# Designing a minibinder against the StySJI specificity subunit

The target comes from subunit S of StySJI, a type I restriction endonuclease of Salmonella enterica, where this subunit recognizes DNA. The site runs along a long helix and onto a neighboring helical patch.

Target sequence: MSGGKLPEGWATSTINEMCNLNPKLKLDDDLDVGFMPMAGVPTTYLGKCNFETKKWSEVKKGFTQFQNDDVIFAKITPCFENGKAVVIKEFPNGYGAGSTEYYVLRSINGLINPHWLFALVKTKDFLTNGALNMSGSVGHKRVTKKFLENYGVPVPPLAEQKVIAEKLDTLLAQVDSTKARLEQIPQILKRFRQSVIVAAVNGQLTKELHKKK

The starting binder has 64 residues, forming two helices joined by a loop: MSEITELLLEILEQIAELLGDLIDSIDSGDYDESFDYRIDRIYDLIDEIFSGAARARRRRRRRS

Predicted complex (target, then binder):
């Protein structure tokens, strides 16, 4: 369960009750669709999908199927822990296929906003508990379907889902941009910080020169 | 707008404030080791949105 008591007017449910997991598609063989391998799934919040156009006949067997407004995420280590997830959008004709290592979440009857669901699967709680509920061999561990199906989903009214999810999308995209800026800190400063950390472990207080009061 | 929605919007404003302070520190060249902690605090607040824990904690502290 994802936490404590929800606000009044919200419902509590589970992924299994609110979503179809990995649903199948019936499409014409000649239809253009998108094919997205695992490398094409972003780790950033609202990152772009990287896919190529294929005929449905080429990808209908042996791959995971999905459509626009589905939320997908990688179930296998380390892609899961890295937060590989996306809301499917702008795929050719609205459809796609990709790695067998995706879970696909599709809202039943539109009761869950896709961006609300996306925000949920990107939370620290979901990723932490998913990583604790894996099975398989070393290096090939996967989040279990049982964990996913039973994971608690807060279900506010759709209007509240939309308002909150839109604000989260804005803020978390800015967090990603800010983290990218931090990675561009000049190499000299990064080497200096490493030296300060080593010196602080050895009983020197050079680390304090960079702290704010 | 409901009282519950206002509480969640308050959490979102705390997130925006923490992020703004972090951006200001980066813009002014004020780098330190707290950046990871400050980002982690933002993700903790996001967890609170989905768990409702902030409202539950406020009610317990005030009434019982």
């Amino acid at each position: 369960m994802s936490g404590g008591k929800l606000p009044e007017g919200w419902a509590t449910s589970t992924i299994n009750e609110m979503c179809n997991l990995n649903p199948k598609l019936k499409l014409d063989d000649d239809l253009d669709v998108g094919f997205m391998p695992m490398a094409g799934v972003p780790t950033t919040y609202l990152g772009k999908c990287n896919f190529e156009t294929k005929k449905w006949s080429e990808v209908k067997k042996g791959f995971t199927q999905f459509q626009n407004d589905d939320v997908i995420f990688a179930k296998i280590t380390p892609c899961f822990e890295n937060g590989k997830a996306v809301v499917i959008k702008e795929f050719p004709n609205g459809y796609g296929a990709g790695s067998t290592e995706y879970y696909v979440l599709r809202s039943i009857n539109g009761l869950i906003n896709p961006h609300w669901l996306f925000a949920l699967v990107k939370t620290k709680d979901f990723l932490t508990n998913g990583a604790l509920n894996m099975s398989g061999s070393v290096g090939h561990k996967r989040v279990t379907k049982k964990f996913l199906e039973n994971y608690g989903v807060p279900v506010p009214p759709l209007a509240e889902q939309k308002v909150i999810a839109e604000k989260l999308d804005t803020l978390l995209a800015q967090v990603d941009s800010t983290k990218a800026r931090l990675e561009q800190i000049p190499q000299i400063l990064k080497r200096f910080r490493q030296s300060v950390i080593v010196a602080a472990v050895n009983g020197q207080l050079t680390k304090e020169l960079h702290k704010k009061k | 707008m409901s009282e519950i929605t206002e509480l969640l919007l308050e959490i979102l404003e705390q997130i925006a404030e923490l992020l703004g302070d972090l951006i200001d520190s980066i813009d002014s060249g004020d780098y330190d080791e707290s950046f990871d902690y400050r980002i982690d605090r933002i993700y903790d607040l996001i967890d609170e949105i989905f768990s409702g824990a902030a409202r539950a904690r406020r009610r317990r502290r005030r009434r019982s």

All structures and binding changes here come from computer predictions, with nothing measured. Each variant is compared with the parent sequence, meaning the best design so far.

## The middle of the interface and the loop end

The first substitution is Tyr43 to Asp, in the binder's second helix, where the ring rests on the target's Val175. In terms of predicted binding, it is a large step backward from the parent sequence. No reliable binding mode emerges, probably because a short, charged side chain cannot cover a hydrophobic valine.

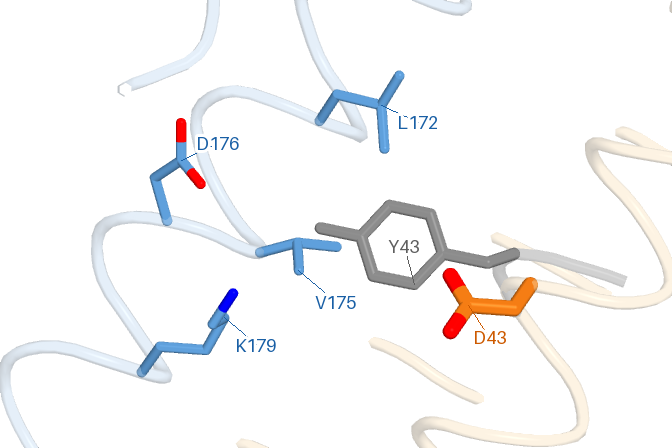
Tyr43 to Asp overlaid on the parent's pose near target Leu172, Val175, Asp176 and Lys179, with the old side chain gray, the new one orange and target residues blue. Only one of the repeated predictions is pictured each time, with dashes for its possible hydrogen bonds; some don't hold up in repeat predictions, and the text doesn't count them.

Asp27, in the first helix, forms a salt bridge with the target's Arg181 and is changed to Ser. Predicted affinity goes down. The complex again becomes uncertain, suggesting that this charge pair helps position the binder in a way neutral serine cannot.

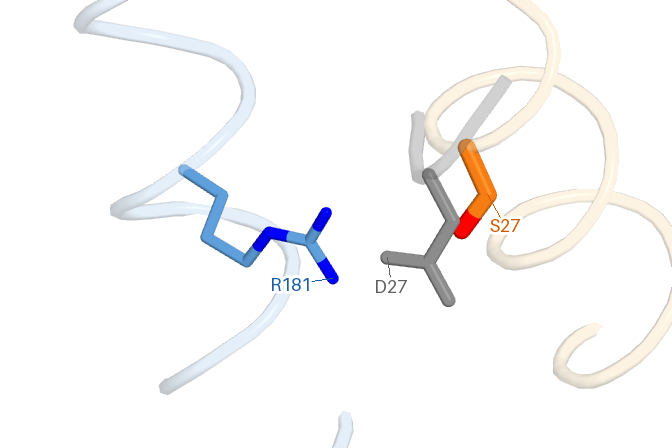
Asp27 to Ser, with target Arg181.

Next come Tyr31 to Phe in the loop and Phe35 to Met in the second helix, where the old residues touch the target's Ile185 and Leu182, respectively. The pair appears to have no effect on predicted binding. Both contacts survive, and binder Ile26 reaches target Arg181. These aliphatic partners seem content with other nonpolar side chains, but the parent is retained.

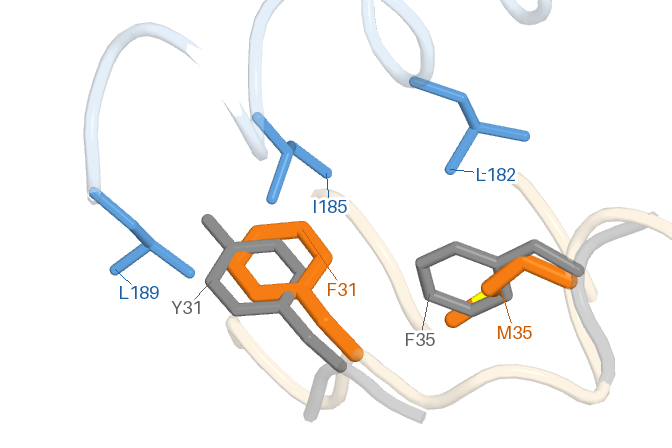
Tyr31 to Phe and Phe35 to Met, with target Leu182, Ile185 and Leu189.

## The N-terminal end and its neighbors

Leu8 to Phe is combined with Asp44 to Glu. The leucine lies against the target's Trp10 and Ile164, while the aspartate pairs with its Lys124. For modelled binding, this is a step backward. The binder moves, Phe8 keeps only Trp10, and Glu44 finds no lasting partner. Extra bulk or a misplaced charge could be responsible.

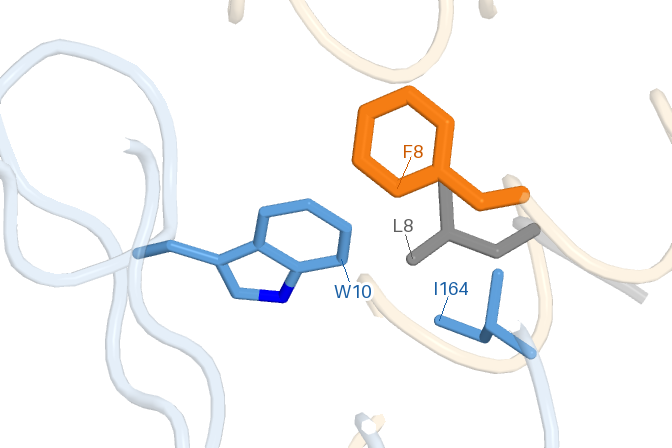
Leu8 to Phe, with target Trp10 and Ile164.

Another variant carries Thr5 to Asn, Asp30 to Gln and Ser51 to Asn. Thr5 hydrogen-bonds to the target's Glu160, Asp30 has no regular partner, and Ser51 grazes the target's Lys5 and Leu6. Predicted affinity stays about the same, so the parent stands. In an adjusted pose, Asn5 only brushes Glu160, Gln30 remains free and Asn51 skims target Asp125. The threonine's hydrogen bond looks dispensable.

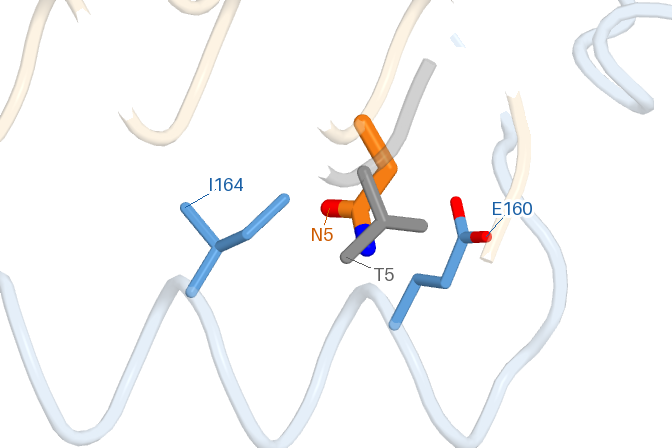
Thr5 to Asn, with target Glu160 and Ile164.

## Along the target's long helix

Leu19, which sits against the target's Gln174 and Val175, becomes Lys, while Arg57, with no consistent partner, becomes Ala. Together they appear to improve predicted binding, and both enter the parent sequence. Lys19 hydrogen-bonds to Gln174, and Ala57 lightly touches target Thr12. The binder resettles, bringing its Ile4, Ile11 and Ile15 onto the target's Ile164, Leu171 and Val175, respectively, while Thr5 and Leu8 lose earlier contacts. The new seating may explain the gain, but neither substitution can be credited alone.

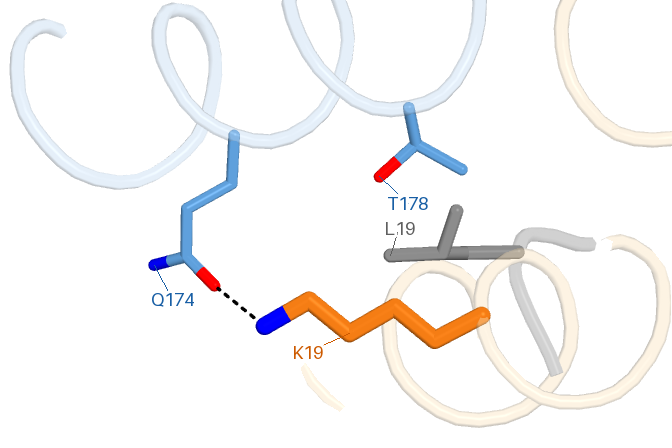
Leu19 to Lys, with the old binder overlaid on the new pose beside target Gln174 and Thr178.

Leu22 now covers the target's Thr178, Arg181 and Leu182. It is changed to Arg, alongside Asp44 to Glu at the salt bridge to target Lys124. In terms of computed binding, this variant falls behind its parent. Arg22 retains only Leu182, Glu44 hardly reaches Lys124, and binder Asp40 loses its own bridge to that lysine. Both poorer packing and weaker charge pairing are plausible causes.

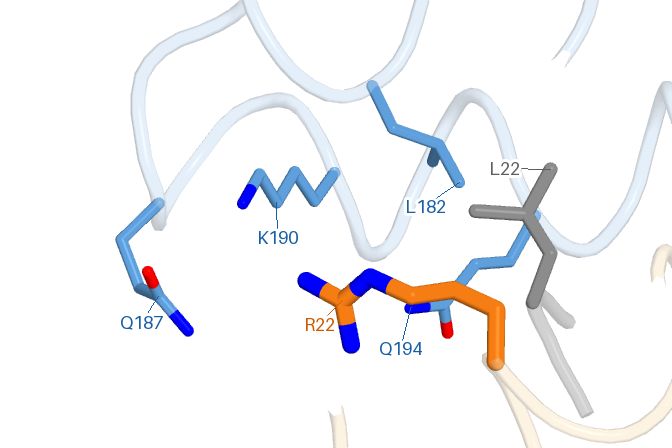
Leu22 to Arg, with the old binder overlaid on the new pose near target Leu182, Gln187, Lys190 and Gln194.

In the second helix, Asp40 to Pro, Ile42 to Val and Asp44 to Glu come together. Both aspartates pair with the target's Lys124, and the isoleucine contacts its Val175. Predicted affinity drops sharply. Both salt bridges vanish, and Val42 scarcely meets Val175. Proline, lacking a backbone NH, may also distort the helix.

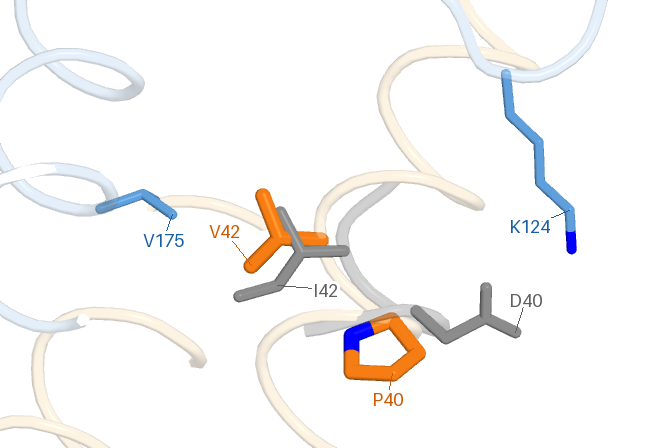
Ile42 to Val and Asp40 to Pro, with target Lys124 and Val175.

Ile15 to Trp is tried with Asp40 to Gln and Ala54 to Gln. Ile15 touches the target's Leu171 and Val175, Asp40 bridges to its Lys124, and Ala54 is unengaged. The combination appears to impair modelled binding. Trp15 adds target Thr178 and a hydrogen bond to Gln174, and Gln54 hydrogen-bonds to target Tyr151. However, Gln40 is left with a glancing contact, and binder Leu12 and Leu18 lose packing as the binder moves. The large ring may displace its neighbors, so extra contacts need not mean a better fit.

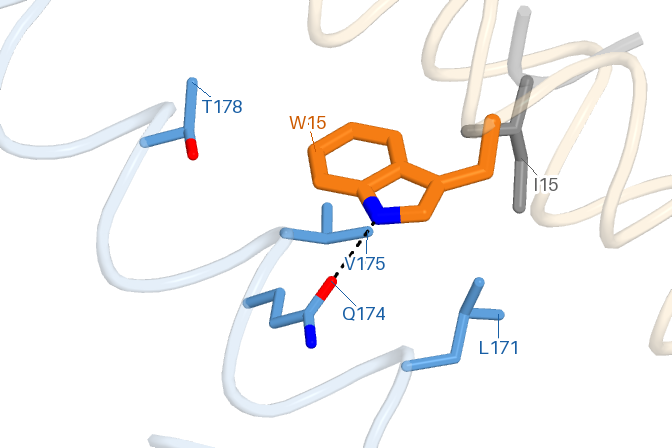
Ile15 to Trp, with target Leu171, Gln174, Val175 and Thr178.

## The patch around target Trp116 and Leu172

Binder Phe50 sits in a pocket formed by the target's Trp116, Ala119, Leu120, Thr123, Pro154 and Leu168. Here it becomes Tyr. For predicted binding, that is a major step backward. Tyr50 keeps those neighbors and even hydrogen-bonds to the Trp116 backbone, so the local contacts do not explain the loss. Burying a hydroxyl in this snug, largely nonpolar space may cost more than the bond returns.

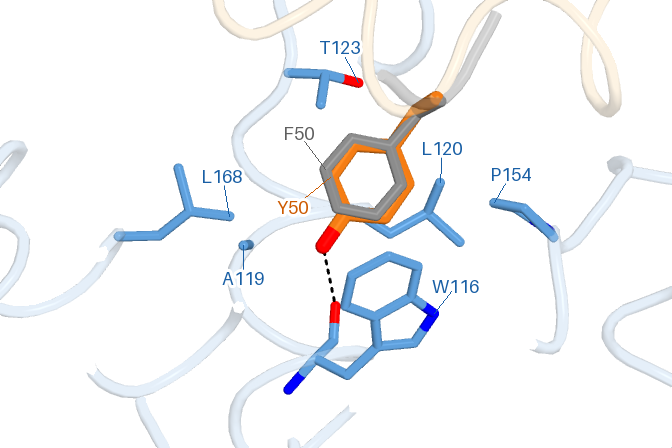
Phe50 to Tyr, with target Trp116, Ala119, Leu120, Thr123, Pro154 and Leu168.

Phe50 to Arg, in the same pocket, is combined with Leu8 to Phe and Ile11 to Arg. Leu8 currently touches the target's Lys167 and Leu168, and Ile11 its Leu171. Predicted affinity falls steeply, and the binder cannot be placed reliably. Putting charges at hydrophobic contacts is a likely cause, though the substitutions cannot be separated.

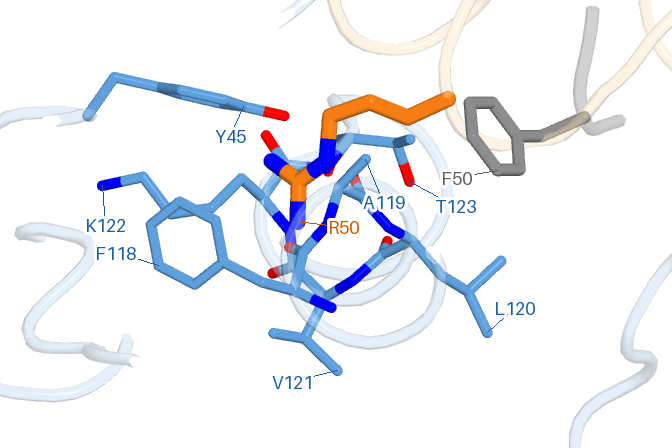
Phe50 to Arg overlaid on the parent's pose, near target Ala119, Leu120, Lys122 and Thr123.

Ile46, one turn from Phe50, rests against the target's Leu172 and is shortened to Val. This appears to improve predicted binding, and it joins the parent sequence. Val46 still touches Leu172, while binder Tyr31 loses target Ile185. The contacts offer no clear explanation, but a smaller side chain may let the helix sit more comfortably.

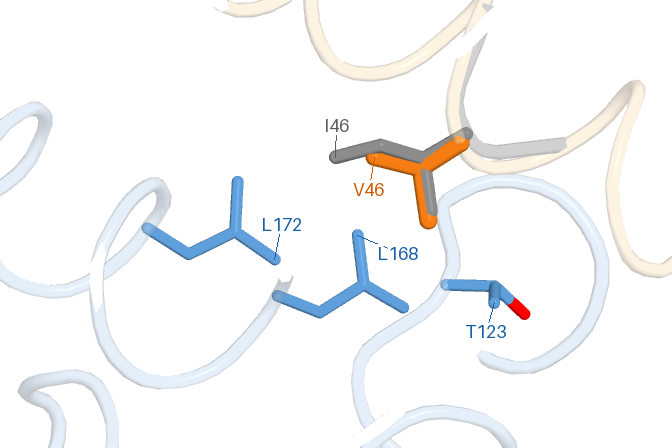
Ile46 to Val, with target Thr123, Leu168 and Leu172.

## The binder's first helix

Ile4 to Tyr and Leu12 to Val accompany Lys19 to Leu, which restores the original residue. Ile4 contacts the target's Pro7, Trp10 and Ile164, Leu12 its Leu171, and Lys19 hydrogen-bonds to its Gln174. In terms of modelled binding, this is an improvement, and all three are carried forward. Tyr4 lies against Trp10, Val12 against target Lys167, and Leu19 across Leu171, Gln174 and target Val175. With the helix repositioned, binder Ser2 and Thr5 hydrogen-bond to target Glu160. The gain belongs to the set, and suggests that the Lys19 hydrogen bond is not essential.

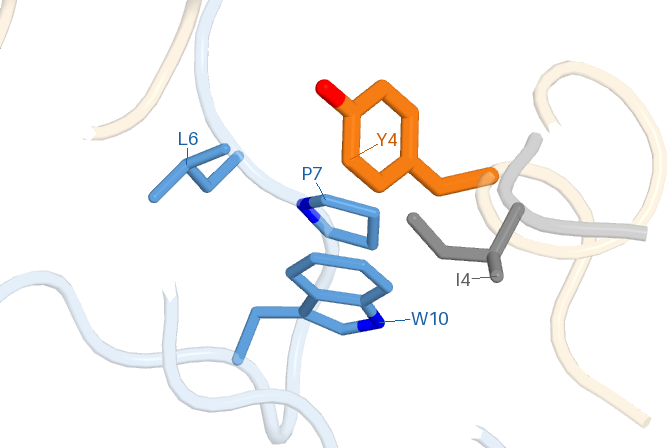
Ile4 to Tyr, with the old binder overlaid on the new pose near target Leu6, Pro7 and Trp10.

Thr5 to Ala is paired with Phe35 to Pro. The threonine hydrogen-bonds to the target's Glu160 and touches its Ile164, while the phenylalanine meets its Leu182. Predicted affinity is essentially unchanged, and neither is adopted. Ala5 still touches Glu160, and Pro35 still meets Leu182. Proline is probably tolerated because it falls near the start of the helix.

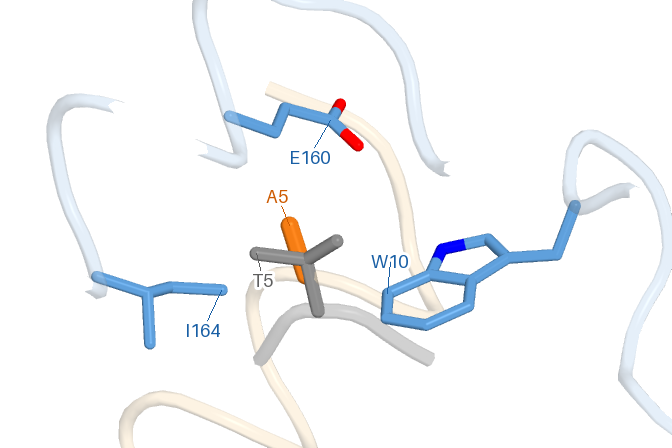
Thr5 to Ala, with target Trp10, Glu160 and Ile164.

## The binder's second helix

Ser51, which has no stable partner in this parent, becomes Lys. This appears to have no effect on computed binding, so Ser stays. Lys51 does form a salt bridge with the target's Asp125, but water likely competes well for such a peripheral pair.

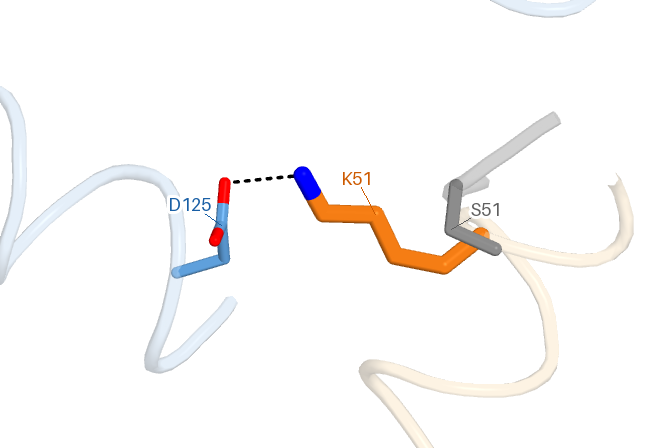
Ser51 to Lys, with target Asp125.

Asp40, salt-bridged to the target's Lys124, is changed to Asn. For predicted binding this is neither a gain nor a loss, and Asp remains. Asn40 hydrogen-bonds to the same lysine, suggesting that a short polar group suffices while binder Asp44 supplies the charge.

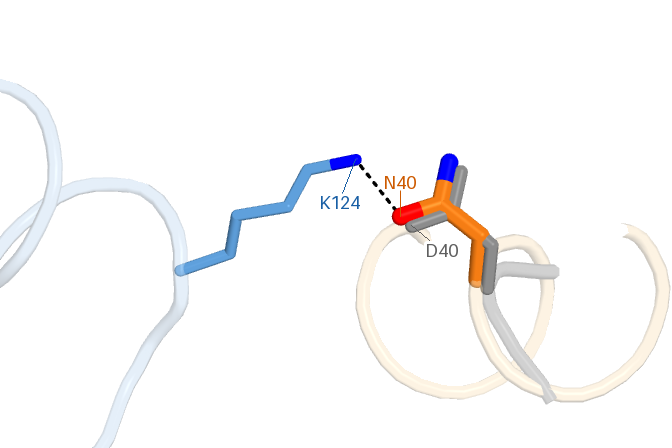
Asp40 to Asn, with target Lys124.

Phe50, still enclosed by the target's Trp116, Ala119, Leu120, Thr123 and Pro154, is changed to Asn. Predicted affinity goes far down, with no dependable complex. A small amide presumably leaves the pocket both underfilled and poorly matched in polarity.

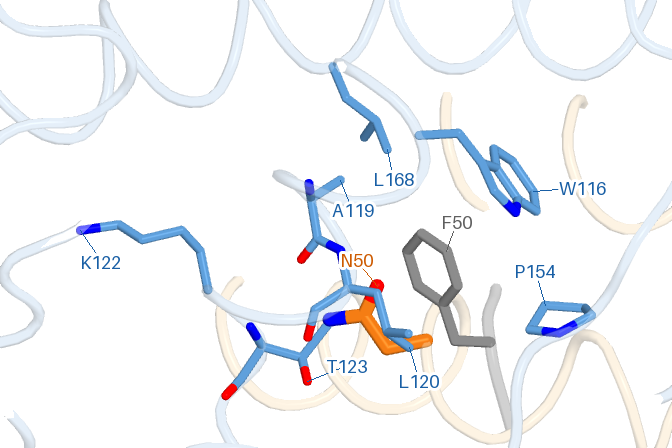
Phe50 to Asn overlaid on the parent's pose, near target Trp116, Leu120, Thr123 and Pro154.

Phe50 to Trp is tested with Phe35 to Tyr and Ile42 to Leu. The old residues occupy the target's Trp116 pocket and touch its Leu182 and Val175, respectively. The set appears to impair modelled binding severely, and its placement is uncertain. Tryptophan may be too large for the pocket, although the other substitutions could contribute.

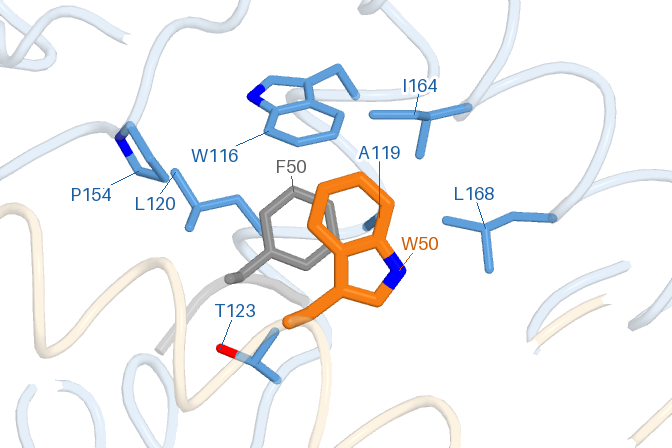
Phe50 to Trp, with target Trp116, Ala119, Leu120, Thr123, Pro154, Ile164 and Leu168.

## What this target wants from a binder

The best design overall differs from the start by Ile4 to Tyr, Leu12 to Val, Ile46 to Val and Arg57 to Ala. It is predicted to bind far better, with a confidently modelled interface.

Final sequence: MSEYTELLLEIVEQIAELLGDLIDSIDSGDYDESFDYRIDRIYDLVDEIFSGAARAARRRRRRS

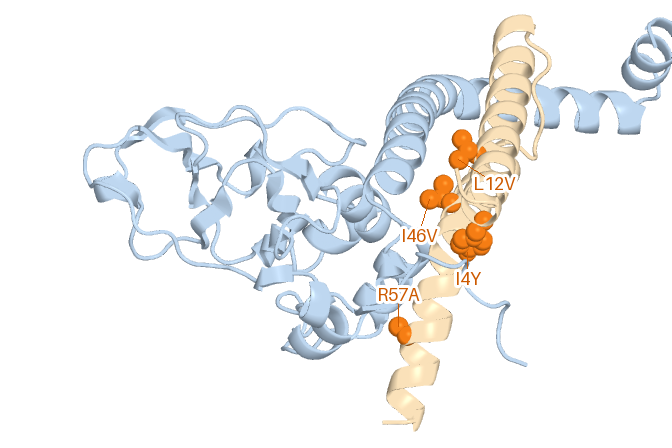
The final complex, with the target pale blue, the binder pale orange and side chains that differ from the start as orange spheres.

Above all, the predictions favor Phe at binder position 50, in the target's Trp116 pocket. Every replacement tried fares far worse, including Tyr and Asn on their own. They also favor Tyr43 over the target's Val175, Val46 against its Leu172, and a nonpolar stripe of binder Leu8, Val12, Ile15, Leu19 and Leu22 along its long helix. Tyr4 against target Trp10 is supported only as part of a combination.

Among polar contacts, the predictions favor Asp27 opposite the target's Arg181, and Asp or Asn at 40 facing its Lys124. Asp44 is worth keeping, since every variant with Glu there does worse, though always alongside other substitutions. Binder Asp47 also hydrogen-bonds to the target backbone at Lys124 and Asp125, but is never varied. Positions 5, 31, 35 and 51 look more forgiving.

The predictions argue against polar or charged groups at 50, a short acid at 43 and, more tentatively, extra bulk at 8 or 15, arginine at 11 or 22 and proline at 40. An added hydrogen bond or salt bridge is not, by itself, a sign of better predicted binding.